# Nanobody changes against a NifU family Fe-S cluster assembly protein

The site on this SUF system NifU family protein from Candidatus Woesearchaeota posed a problem of mixed chemistry. Its mostly helical surface placed acidic side chains and a few lysines among leucines, isoleucines and a methionine, so a binder had to cover nonpolar atoms without stranding charges.

Target sequence, possibly a single domain: MDELYREVLLDHYKNPHNKGIILKPNIHKEDSNPLCGDMVEIFIRLKGEKIENITFEGKGCVISQTSASILTDELKGKTLKDVQNMTREDLLDLIGLQLTPTRVKCAMLPLSAIKKGIIDYEAKK

Starting nanobody: QVQLQESGGGLVQAGDSLRLSCTTSGSTSNIDYIGWFRQAPGEEREFGASINSIGNAKYADSVKGRFTISRDNAKNTVYLQMNSLKAEDTAVYYCAATTSWKRKTPEDYDYWGQGTQVTVSS

All structures and all shifts in binding were computed, not measured. Numbering runs sequentially along each chain, without an antibody scheme. Changed residues are always the binder's, and the partners they contact are the target's.

## Ser53 to Asn and Lys104 to Asp

Ser53 in CDR2 hydrogen-bonded to target Glu74, and Lys104 in CDR3 formed a salt bridge with Glu89. Changing both was predicted to destabilize the complex. No reliable pose emerged, though Asp104 may have been repelled by the acidic surface.

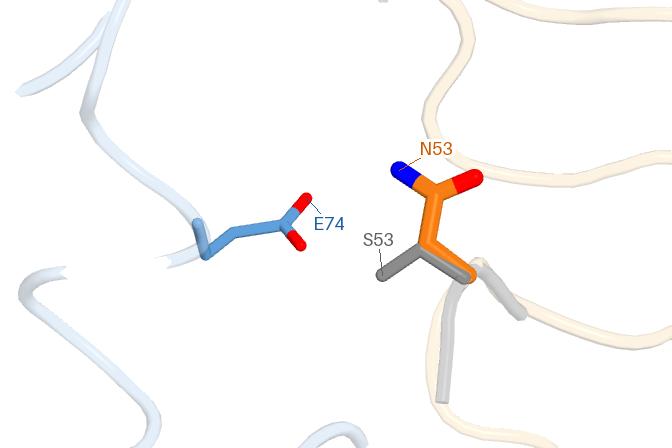
Ser53 to Asn beside target Glu74, with the old side chain gray, the new one orange and the target blue. Dashes in these pictures mark polar contacts in a single prediction; a bond that most other predictions lack is treated as absent in the text.

## Asp32 to Lys, Ser53 to Arg and Trp101 to Tyr

Asp32 in CDR1 paired with target Lys78 but lay near the like-charged Glu74, Ser53's partner. Trp101 in CDR3 rested against Leu75, Lys78, Asp82, Met86 and Asp90. The prediction was strong destabilization, with no dependable structure to show which change was responsible.

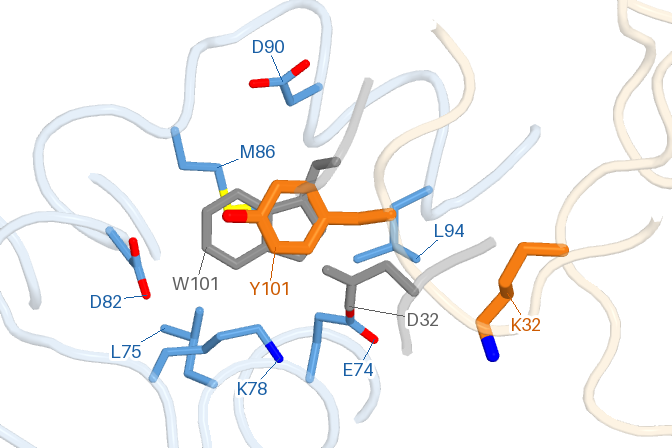
Trp101 to Tyr and Asp32 to Lys, with target Glu74, Lys78, Asp82 and Met86.

## Asn56 to Ser and Arg103 to Asn

Both residues held target Asp93, Asn56 in CDR2 by a hydrogen bond to its backbone and Arg103 in CDR3 by a salt bridge. This variant was predicted to destabilize the complex. Its placement was uncertain, but the shorter side chains may have fallen short of Asp93.

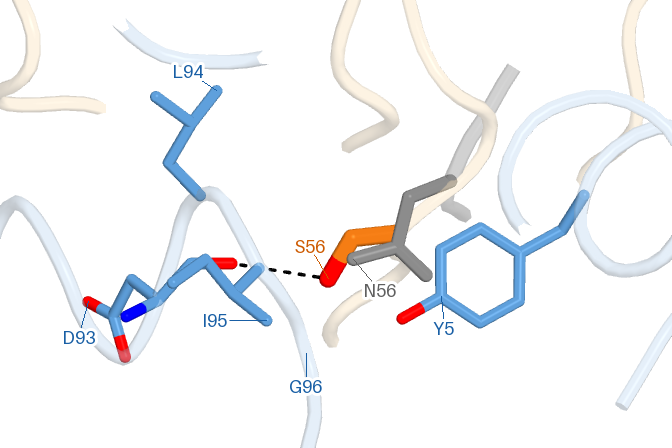
Asn56 to Ser near target Asp93, Leu94 and Ile95.

## Lys102 to Tyr

Lys102 in CDR3 lay against target Asp90 in a salt bridge. Tyrosine there was predicted to destabilize the complex greatly. The binder could not be placed reliably, suggesting that the charge pair was an anchor a neutral ring could not replace.

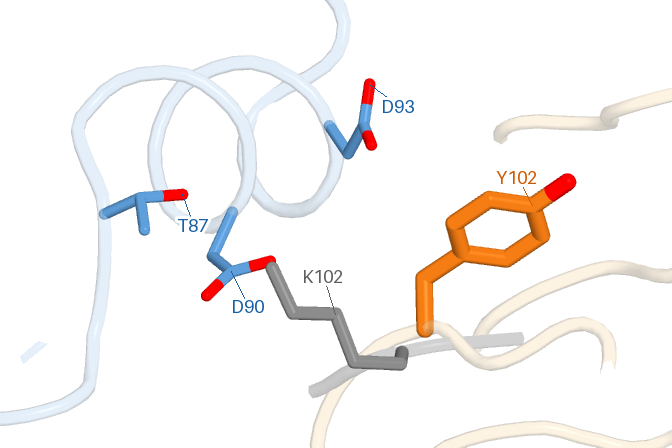
Lys102 to Tyr, with target Thr87, Asp90 and Asp93.

## Asp32 to Lys and Asn56 to Tyr

In the still unchanged starting design, Asp32 sat near target Lys78 and Glu74, and Asn56 bonded to the Asp93 backbone. Together these changes were predicted to stabilize the complex, and the variant became the working design.

Lys32 lay along Lys78 and formed a salt bridge with Asp82, while Tyr56 met Val8, His12 and Ile70, hydrogen-bonding to His12. The pose shifted: binder Asn30 and Ser53 lost their hydrogen bonds, and Asn52 switched from the target's Leu94 backbone to Glu74. Binder Ile54 reached Asp73, and binder Lys58 paired with Asp93. Relief of repulsion near Glu74 plausibly helped, although the two changes were not separated.

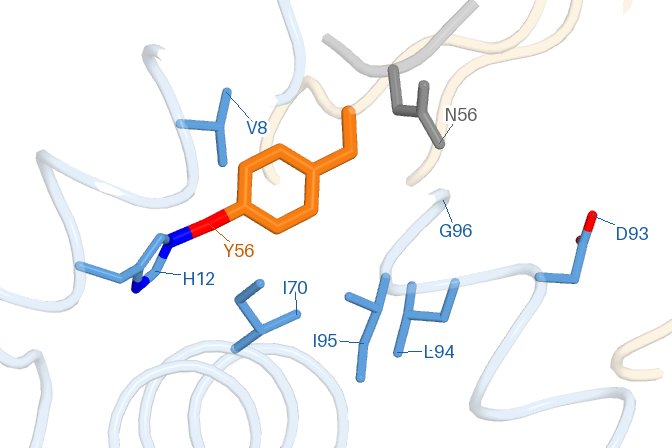
Asn56 to Tyr, with target Val8, His12, Ile70 and Asp93.

## Asn52 to Thr

Asn52 in CDR2 now hydrogen-bonded to target Glu74. Threonine was predicted to stabilize the complex and was carried forward. It nestled against Glu74, and binder Ser53 regained its bond to that residue. The compact, branched side chain probably let the loop fit more closely around the glutamate.

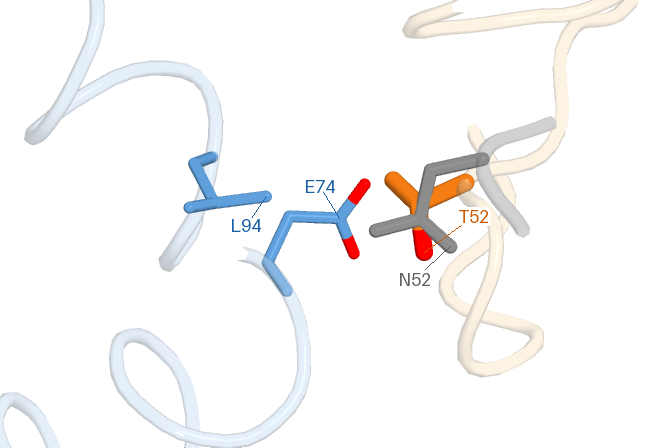
Asn52 to Thr, with target Glu74 and Leu94.

## Arg103 to Leu

Arg103 engaged target Asp93 through packing, a salt bridge and a hydrogen bond to its backbone. Destabilization was predicted for leucine, which kept only the packing. Binder Ser53 and Lys58 also lost their polar links, though binder Lys64 gained a salt bridge with target Asp2. Nonpolar contact alone apparently served Asp93 poorly.

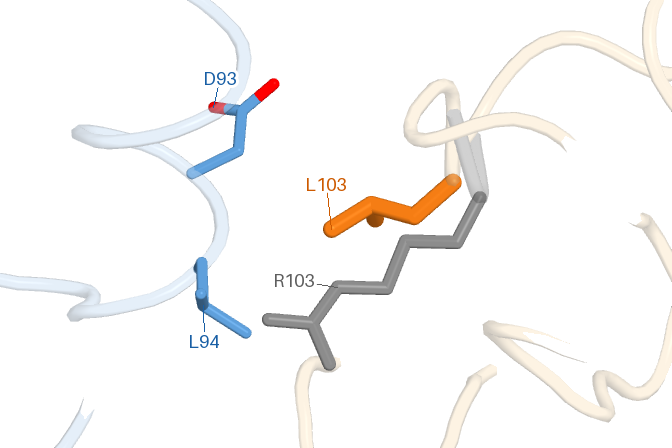
Arg103 to Leu beside target Asp93 and Leu94.

## Tyr33 to Phe, Ser53 to Leu and Trp101 to Asp

Tyr33 in CDR1 leaned on target Leu94, Ser53 bonded to Glu74, and Trp101 covered the patch around Met86 while bonding to the Asp82 backbone. The combination was predicted to destabilize the complex severely and gave no trustworthy pose. Putting a small carboxylate on a partly nonpolar, partly acidic patch was one likely cost.

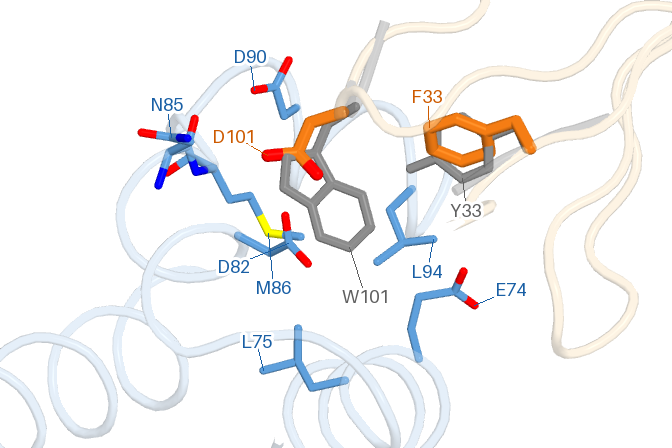
Trp101 to Asp and Tyr33 to Phe, laid onto the earlier pose, with target Leu75, Met86 and Leu94.

## Ser53 to Asp and Tyr56 to Trp

Ser53 bonded to target Glu74, and Tyr56 by now rested on Tyr5 and Val8. A large destabilization was predicted. With the geometry unresolved, repulsion between Asp53 and Glu74 and crowding by the indole were both possible causes.

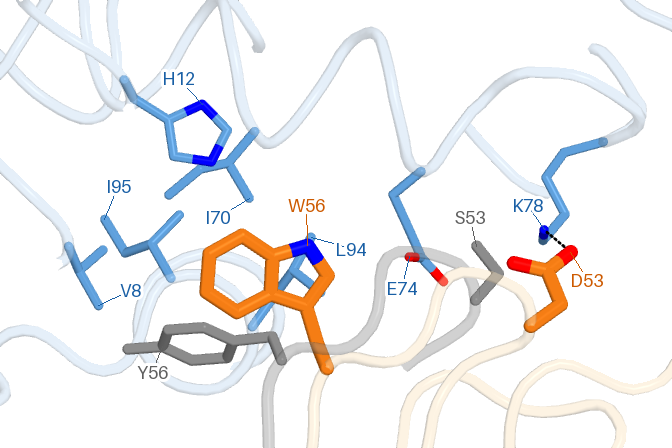
Tyr56 to Trp and Ser53 to Asp, with target Val8, His12, Ile70 and Glu74.

## Thr52 to Asn, Tyr56 to Phe and Lys104 to Pro

Thr52 touched target Glu74, Tyr56 touched Tyr5 and Val8, and Lys104 no longer had a consistent partner. These changes were predicted to destabilize the complex sharply, leaving its arrangement uncertain. They undid the favorable threonine, and proline may also have distorted CDR3.

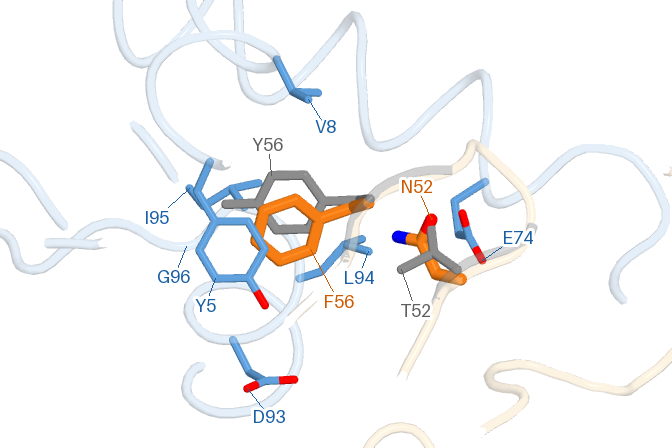
Tyr56 to Phe and Thr52 to Asn, laid onto the earlier pose, with target Tyr5, Val8 and Glu74.

## Lys32 to Asn

Lys32 ran alongside target Lys78 and paired with Asp82. Asparagine was predicted to destabilize the complex. It hydrogen-bonded to Lys78 but gave up Asp82, which suggested that lysine's reach and positive charge mattered beyond simply removing an acid.

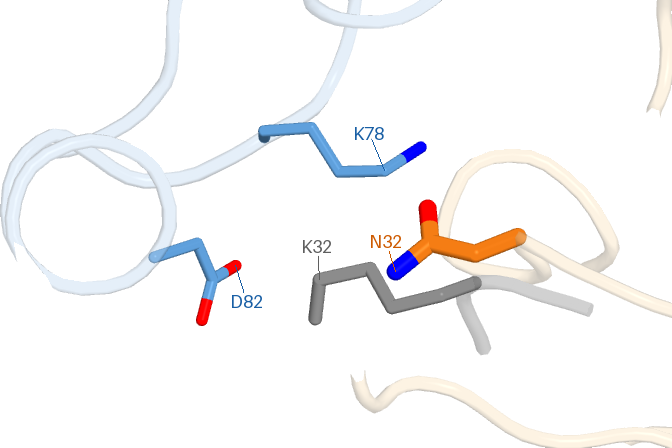
Lys32 to Asn, with target Lys78 and Asp82.

## Ile54 to Asn, Lys58 to Arg and Trp101 to Tyr

In CDR2, Ile54 lay against target Asp73 and Glu74 and Lys58 paired with Asp93, while CDR3's Trp101 covered Leu75 and Met86. Strong destabilization was predicted, without a credible pose. Reduced nonpolar contact at positions 54 and 101 may have contributed.

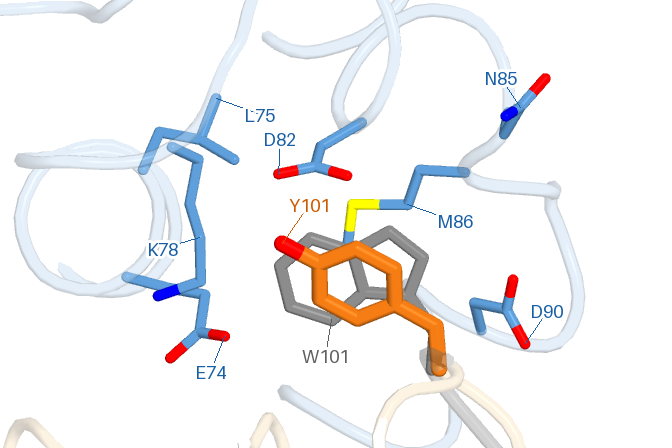
Trp101 to Tyr among target Leu75, Lys78, Asp82, Met86 and Asp90.

## Ile54 to Leu and Lys104 to Arg

Ile54 contacted target Asp73 and Glu74, whereas Lys104 made no lasting contact. The pair of changes was predicted to destabilize the complex. Leu54 kept the same partners and Arg104 only grazed Glu89 and Asp93, so the contacts did not explain the result.

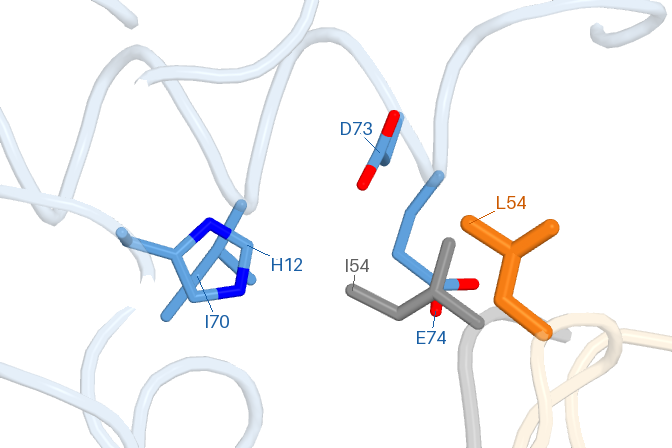
Ile54 to Leu, with target Ile70, Asp73 and Glu74.

## Ile31 to Thr, Tyr56 to Arg and Lys58 to Ser

Ile31 in CDR1 brushed target Lys78, Tyr56 rested on Tyr5 and Val8, and Lys58 paired with Asp93. Predicted to stabilize the complex, this variant became the working design.

Arg56 lay against Ile70 and hydrogen-bonded to the backbone of Leu94 and Ile95. Thr31 remained marginal, and Ser58 lost the salt bridge. Arginine seemed the likeliest contributor, since its long stem can cover nonpolar surface while its tip bonds to carbonyls, but it was not tested alone.

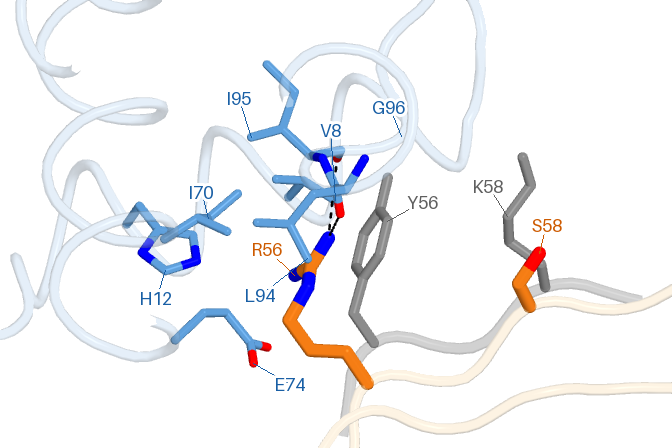
Tyr56 to Arg and Lys58 to Ser, with target Val8, Ile70, Leu94 and Ile95.

## Ile54 to Leu and Arg56 to Tyr

Ile54 sat on target Asp73 and Glu74, and Arg56 spanned Ile70, Leu94 and Ile95. Replacing both was predicted to destabilize the complex. Leu54 added contact with Ile70 and a backbone hydrogen bond to Glu74, but Tyr56 met only Val8. Losing arginine's hydrogen bonds may have outweighed those gains.

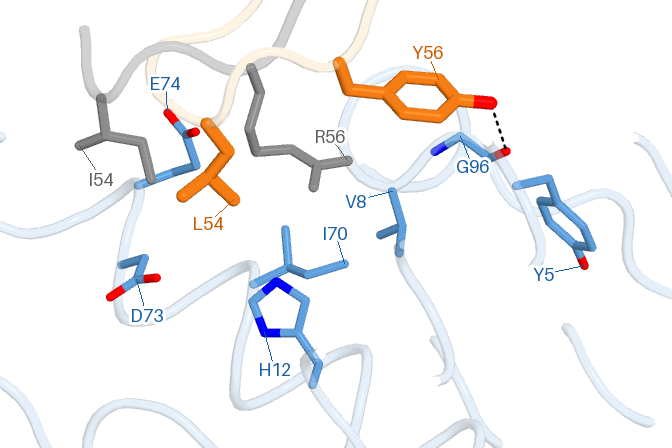
Arg56 to Tyr and Ile54 to Leu, with target Val8, Ile70, Asp73 and Glu74.

## Tyr33 to Arg, Lys102 to Arg and Arg103 to Leu

Tyr33 covered target Leu94, while Lys102 and Arg103 paired with Asp90 and Asp93, respectively. The complex was predicted to be greatly destabilized, and no clear pose was found. Leu103 had already been unfavorable alone, and a charge against Leu94 may have added to the cost.

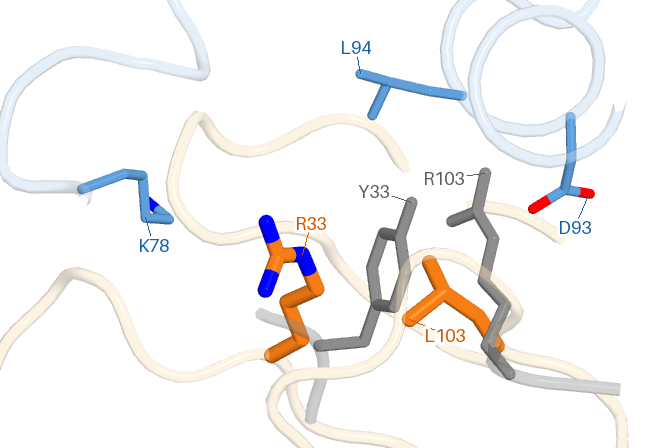
Tyr33 to Arg and Arg103 to Leu, laid onto the earlier pose, with target Lys78, Asp93 and Leu94.

## The resulting design and the target's preferences

The best design carried Ile31 to Thr, Asp32 to Lys, Asn52 to Thr, Asn56 to Arg and Lys58 to Ser. It was predicted to form a far more stable complex than the start, with a confidently modelled interface.

Final sequence: QVQLQESGGGLVQAGDSLRLSCTTSGSTSNTKYIGWFRQAPGEEREFGASITSIGRASYADSVKGRFTISRDNAKNTVYLQMNSLKAEDTAVYYCAATTSWKRKTPEDYDYWGQGTQVTVSS

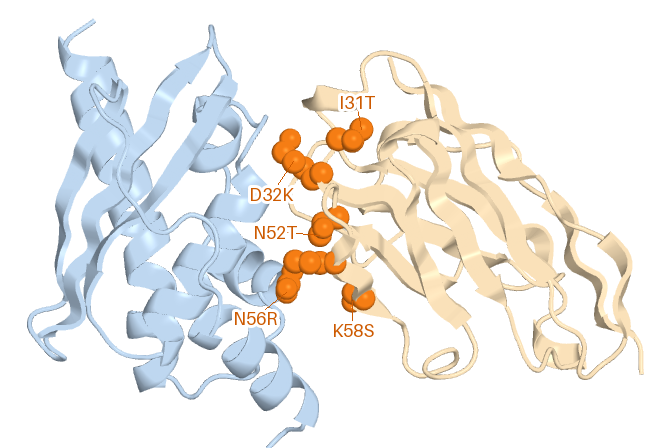
The whole final complex, with the target pale blue, the binder pale orange and side chains differing from the start as orange spheres.

The predictions favored long, positive binder side chains facing particular target acids: Lys32 at Asp82, Lys102 at Asp90 and Arg103 at Asp93. Single changes supported each of these, as well as a compact threonine at position 52 against Glu74. Positive charge was not needed everywhere, since binder Lys58 could be given up.

On evidence from combined changes only, they also favored arginine at 56 for the target's Leu94 and Ile95 backbone, tryptophan at 101 over Leu75 and Met86, tyrosine at 33 on Leu94, and isoleucine at 54. They argued against neutralizing binder positions 32, 102 or 103 and, less directly, against shrinking Trp101 or replacing Ser53 with a larger or acidic residue.